# A minibinder against a quercetin dioxygenase-like cupin

The starting design is a 94-residue minibinder that rests its first strand and second helix against a quercetin dioxygenase-like cupin family protein. All structures and binding effects described here come from computation, not experiment.

Target sequence: MDIVSDESTESTEAVPGVYLTRGPTGEKASIQRFYIEPGAEVPEHDHPHEQVGTVTSGTLTFVVDGEERAVHAGDTFAIPGGEPHAAVNEGDVPVEGFDVFAPPRPNPDWEE

Starting binder sequence: SPRIRYRISVDVEKLPGGRARITVILTRVATGAQLVDIVAEADVADINRAIEEIHEEARRRILANVPEEDADQRPALIQFIGYLLRWQTYDALQ

Predicted complex (target, then binder):
């Protein structure tokens, strides 16, 4: 059993205002924390990993097939592998939550 | 309403002989136009330099081809391609 402290792990700014913090990487899944500033947007993209998660604070808007889907604090979501998606914080407070990827998607930190 | 104006696809494929193929595509959603379409091969031993060169080429094409009406999108598109290049390279070459 592995525990990764939030204080012991550096975040990566994937786009302006979107911070991803690596959690534990298991054999079949990995988890990351996200922190998304008001107005920040993750461009539409895809990846082979299935992505499931939850929002713990704020409201995150996903865009899939041109349709907006709001994920409120306490809600859960699942994005099939290969499905194109974007995300935006359209609110005025930070959005926080966790993404789980299967197969694992560890955030690389070998680059300086 | 959502302002999904661009789609990014980054793929890294391991090839025989210690080689890799890297693909970066940026598509303008409204038109289907590919404003970035880079396909490159590199030695895995030199992969970090290769992805830096591909990222800079993608940056140059974004600055040239993404229209001024969408100039607010350029920094995020450039940065996210760099993030995906690093992540997909790590994933493909493990």
């Amino acid at each position: 059993m592995d525990i990764v402290s939030d204080e012991s792990t550096e975040s990566t700014e994937a786009v302006p205002g979107v911070y991803l913090t690596r959690g534990p990487t298991g054999e079949k899944a990995s988890i990351q924390r996200f922190y998304i500033e008001p107005g920040a947007e993750v461009p539409e993209h895809d990846h082979p990993h299935e992505q499931v998660g939850t929002v713990t604070s704020g409201t995150l808007t996903f865009v899939v097939d041109g349709e907006e889907r709001a994920v409120h604090a306490g809600d859960t979501f699942a994005i099939p592998g290969g499905e194109p998606h974007a995300a935006v914080n359209e609110g005025d407070v930070p959005v926080e939550g966790f993404d789980v990827f299967a197969p694992p998607r560890p955030n690389p930190d070998w680059e300086e | 309403s959502p302002r999904i104006r661009y789609r990014i696809s980054v793929d890294v494929e391991k090839l025989p002989g210690g080689r890799a193929r890297i693909t970066v595509i940026l598509t303008r959603v409204a038109t289907g136009a590919q404003l970035v379409d880079i396909v490159a091969e590199a030695d895995v031993a030199d992969i970090n330099r290769a992805i830096e060169e591909i990222h800079e080429e993608a940056r140059r094409r974004i600055l040239a081809n993404v229209p001024e009406e969408d100039a607010d999108q350029r920094p995020a598109l450039i940065q996210f391609i760099g993030y995906l290049l690093r992540w997909q390279t790590y994933d493909a070459l493990q």

On the binder's strand, I8 makes a backbone hydrogen bond with target E44, and R7 forms a salt bridge with the same glutamate. On the helix, Q79, F80 and Y83 cover a patch that includes target A14, V15, L20 and P43. Farther along, W87 and Y90 meet the target loop running from R105 to P108. Below, target residues are labelled as such, and all others belong to the binder.

## The strand and the rim of the interface

I8Y+A76L is predicted to diminish binding sharply. Y8 keeps the backbone bond to target E44, but both it and L77 lose contact with target P43, while L76 now lies against target V15, E41 and P43. The larger side chains may disturb the fit around the proline, though neither can be blamed alone.

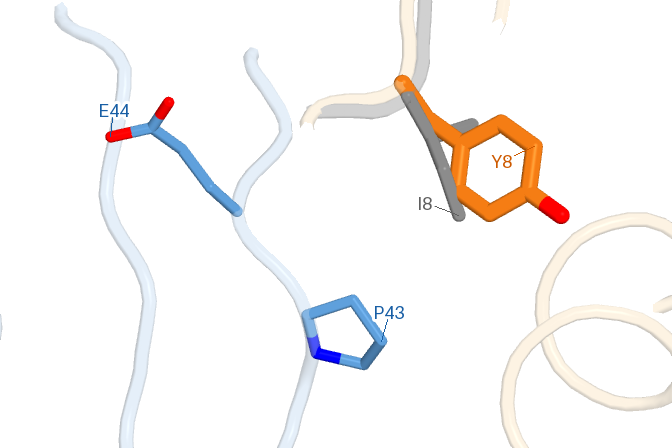
I8Y beside target P43 and E44, with the old side chain in gray, the new one in orange and target residues in blue. These views use one predicted model apiece and draw its polar contacts as dashes; the text goes by what most predictions agree on, which may be fewer bonds.

S1F+I8N is predicted to be damaging. F1 settles against target E90, and N8 adds a hydrogen bond to the backbone of target E44 but gives up target P43. As in the previous variant, L77 also leaves that proline, suggesting that nonpolar cover there is useful.

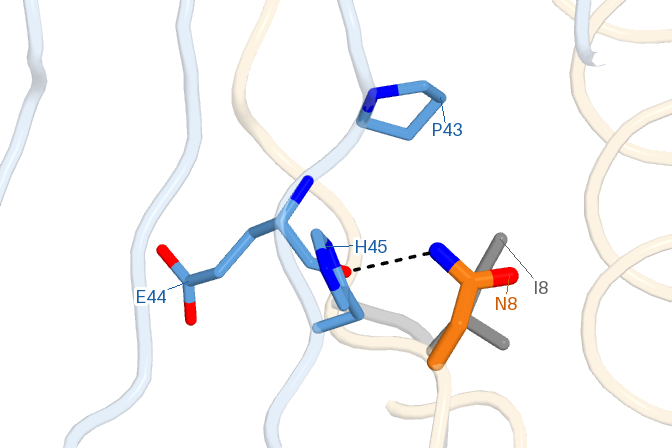
I8N with target P43, E44 and H45.

R7K+Y90W is also predicted to diminish binding. K7 still touches target E44 but loses the salt bridge and the contact with target P84. W90 retains target P106 and lets go of target P108, so either mutation could be responsible.

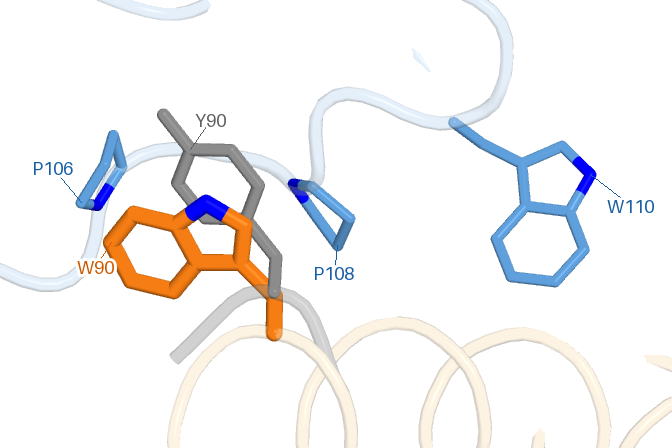
Y90W near target P106, P108 and W110.

R3A is predicted to be tolerated, with binding about unchanged. The salt bridge to target E41 disappears and alanine finds no lasting partner, so this loop interaction seems dispensable. The starting design remains the best so far.

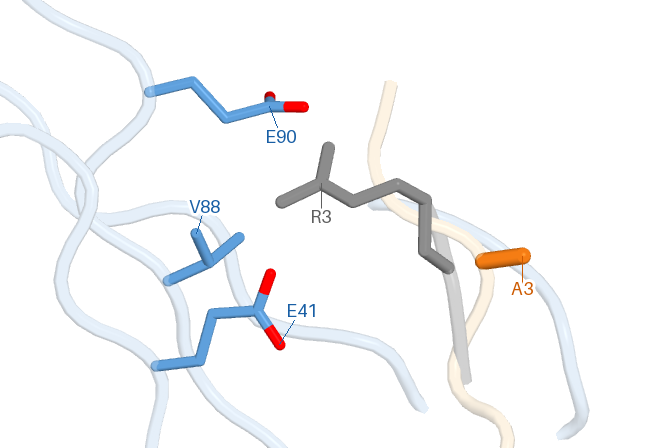
R3A with target E41, V88 and E90.

## The acidic patch and the flanks of the helix

Q73R is predicted to boost binding, and it gives the best design so far. Where glutamine only grazes target E41, arginine forms a salt bridge. Elsewhere, R5 gains a salt bridge to target E44 and a contact with target G66, while I4 leaves target V63 and A86. Better charge pairing with this acidic surface may contribute.

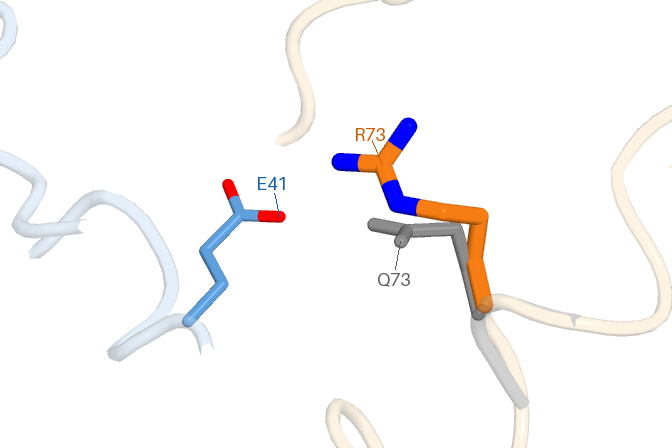
Q73R next to target E41.

On that background, R86M is predicted to be neutral and is not kept. Methionine lies against target W110 as arginine does, which suggests that this contact needs no positive charge.

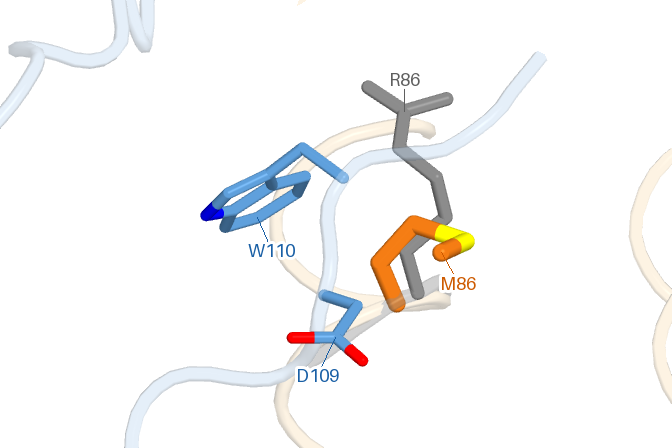
R86M beside target D109 and W110.

S9H+V29K is predicted to be advantageous, and both mutations join Q73R in the best design so far. Two marginal contacts become specific ones: H9 hydrogen-bonds to target D46, and K29 forms a salt bridge with target E44. R5 loses its own bridge to that glutamate, while I4 gains contact with target E44 and V63. The longer polar side chains plausibly reach carboxylates that serine and valine cannot engage, but their separate contributions are unknown.

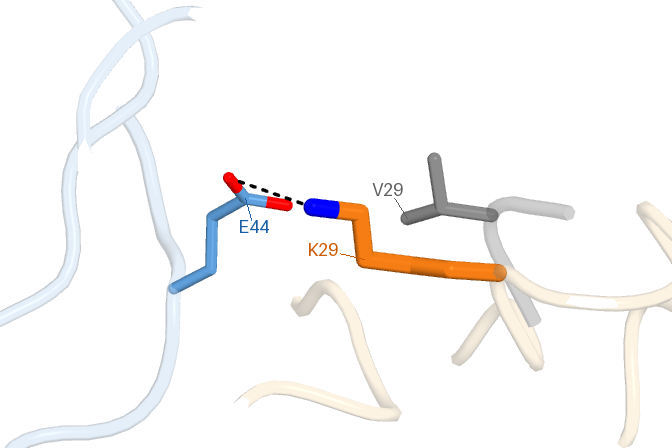
V29K next to target E44.

L77F+Q79V is predicted to leave binding much the same and is set aside. F77 touches target P43 just as leucine does. V79 exchanges a hydrogen bond to the backbone of target E13, and contacts with target A14 and V15, for a contact with target P16. The contacts do not make clear why this costs so little.

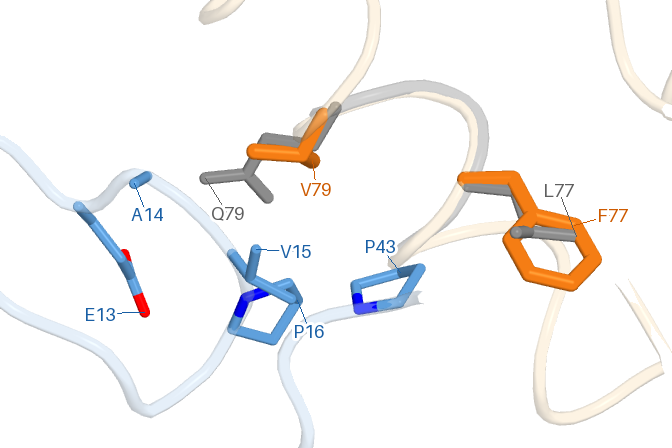
L77F+Q79V with target E13, A14, V15, P16 and P43.

R73N+R86H is predicted to be tolerated, without a gain, and is not adopted. H86 keeps the contact with target W110, but N73 has no steady partner and the salt bridge to target E41 is gone. That bridge alone may therefore not explain the earlier benefit of Q73R.

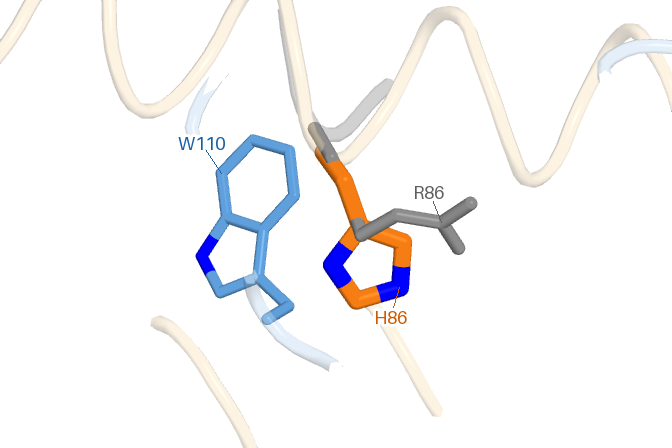
R86H beside target W110.

R73Q+Q79E is predicted to diminish binding. Restoring Q73 removes the bridge to target E41, while E79 loses the hydrogen bond to target E13 and shifts from target A14 toward target P16. The cost could come from undoing a favorable mutation, from bringing a carboxylate to an acidic target, or from both.

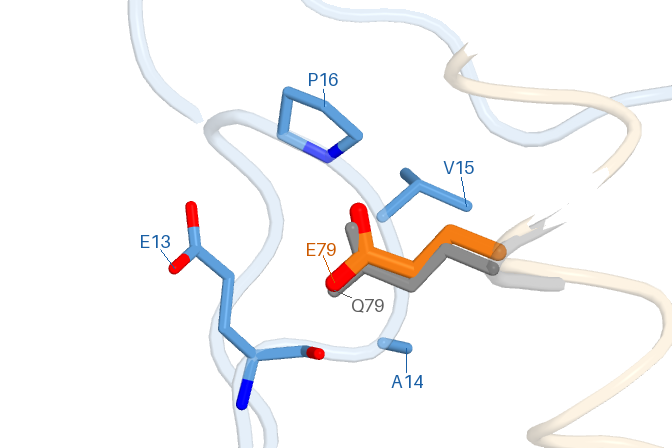
Q79E with target E13, A14, V15 and P16.

## The contact face of the helix

F80V is predicted to be severely damaging. The phenylalanine ring spans target A14, V15, V42, P43 and H45, linking two segments of the target chain. Valine reaches only target V15 and P43, and I8 also loses its hold on that proline. The smaller side chain probably leaves a largely nonpolar site underfilled.

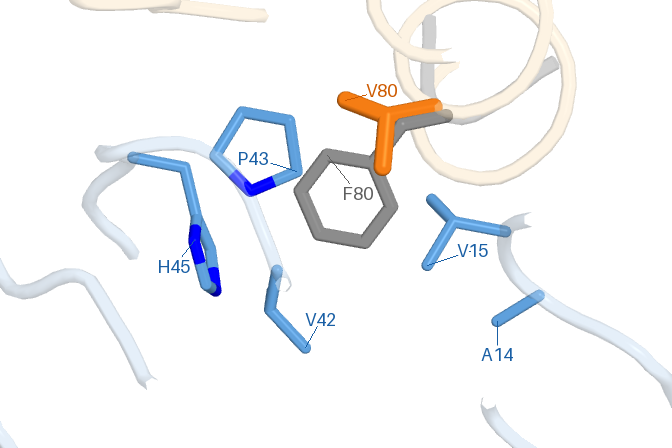
F80V among target A14, V15, V42, P43 and H45.

For W87V, the prediction is essentially no change in binding, and the mutation is not retained. Tryptophan lies across target R105, N107 and P108, whereas valine touches only the arginine. A large ring thus appears unnecessary at this position.

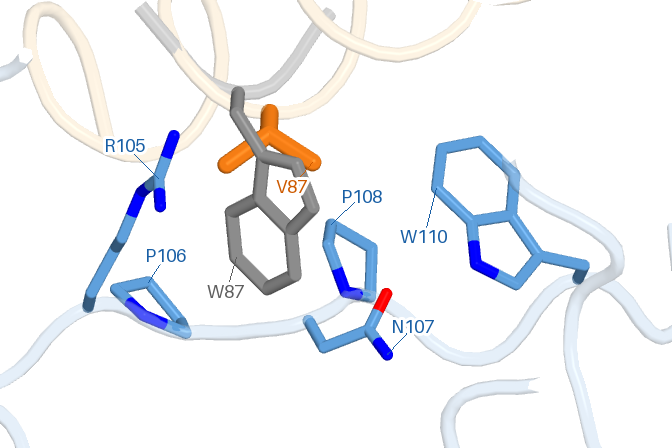
W87V with target R105, P106, N107, P108 and W110.

F80S is predicted to diminish binding. Of the ring's partners, serine keeps only target P43, again pointing to a need for nonpolar bulk. The penalty is smaller than with valine, a difference the contacts do not explain.

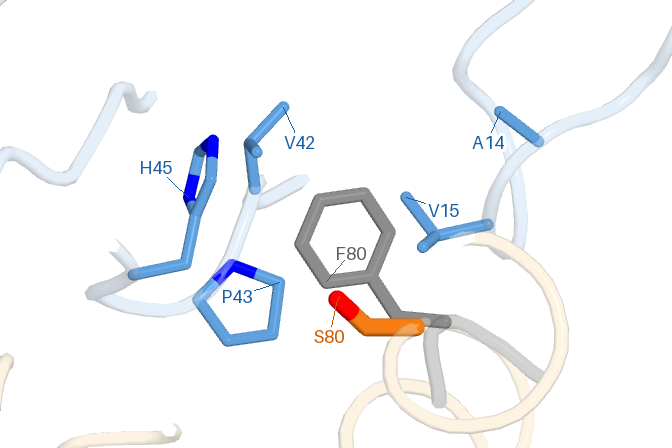
F80S among target A14, V15, V42, P43 and H45.

A76K is predicted to be tolerated but brings no improvement, so alanine stays. K76 keeps the contact with target V15, adds target P43 and forms a salt bridge with target E41. Both R3 and R73 lose their bridges to that glutamate, so the lysine seems merely to replace existing partners.

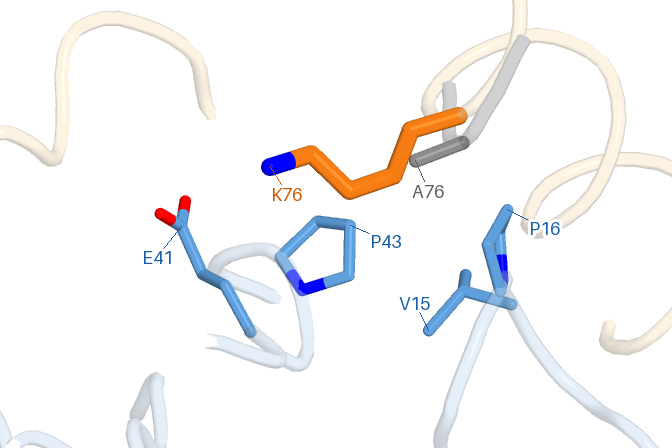
A76K with target V15, P16, E41 and P43.

## The end of the helix and the proline-rich loop

R86F+D91E is predicted to be neutral and is not carried forward. Position 86 moves from target W110 to target P108. E91 trades a hydrogen bond to target H49 for a salt bridge with target R105, while W87 leaves that arginine for target R22. These exchanges may roughly cancel.

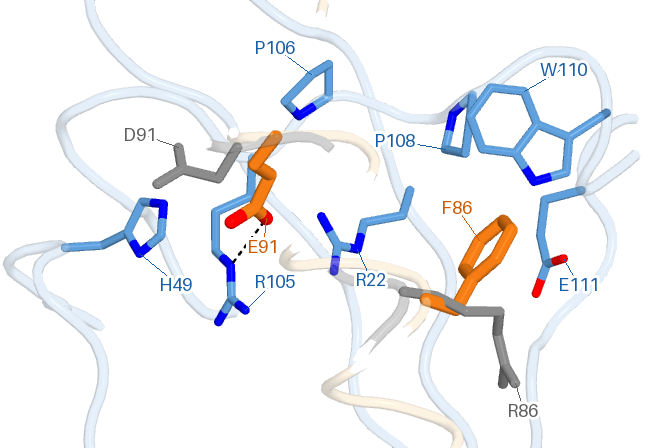
R86F+D91E with target R22, H49, R105, P108 and W110.

W87Q+D91S is predicted to boost binding, and both mutations are kept. Q87 still lies against target R105 and P108, and it gives up target N107 while gaining a hydrogen bond to the backbone of target P106. S91 preserves the hydrogen bond to target H49 without aspartate's charge, and R3 gains a salt bridge to target E90. The new bonds and the removal of a negative charge may all help, but neither mutation is tested alone.

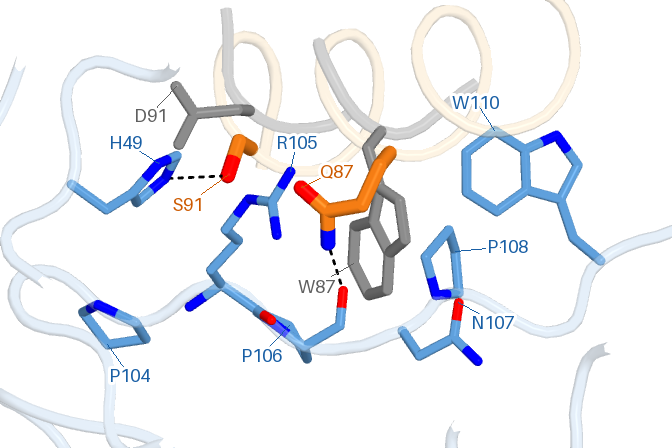
W87Q+D91S with target H49 and the target loop around R105, P106 and P108.

## The interface as a whole

The best design overall carries S9H+V29K+Q73R+W87Q+D91S. It is predicted to bind far better than the starting design, and its interface is modelled with confidence.

Final binder sequence: SPRIRYRIHVDVEKLPGGRARITVILTRKATGAQLVDIVAEADVADINRAIEEIHEEARRRILANVPEEDADRRPALIQFIGYLLRQQTYSALQ

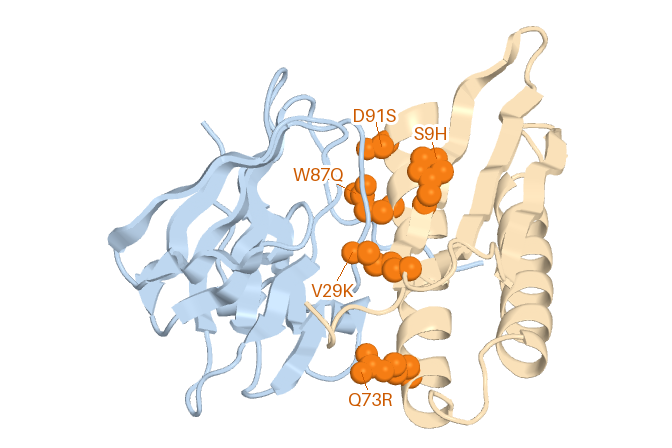
The final complex, with the target in pale blue, the binder in pale orange and side chains that differ from the start as orange spheres.

The predictions favor a large nonpolar ring at binder position 80, seated between target V15, V42, P43 and H45, with Q79, Y83 and L84 alongside. On the strand they favor I8 against target P43 and R7 paired with target E44, although that evidence comes from double mutations.

Around this core, they favor basic or hydrogen-bonding side chains facing the target's acids, such as H9 at target D46 together with K29 at target E44. Arginine is preferred to glutamine at position 73, even though its bridge to target E41 is not among the final contacts. At the end of the helix, the neutral polar pair Q87 and S91 suits the backbone of target P106 and the side chain of target H49, while position 86 accepts varied residues.

The clearest change to avoid is shrinking F80. The predictions also caution against variants that pull position 8 off target P43 or place an acid at position 79, and they offer no reward for a new salt bridge that only displaces another.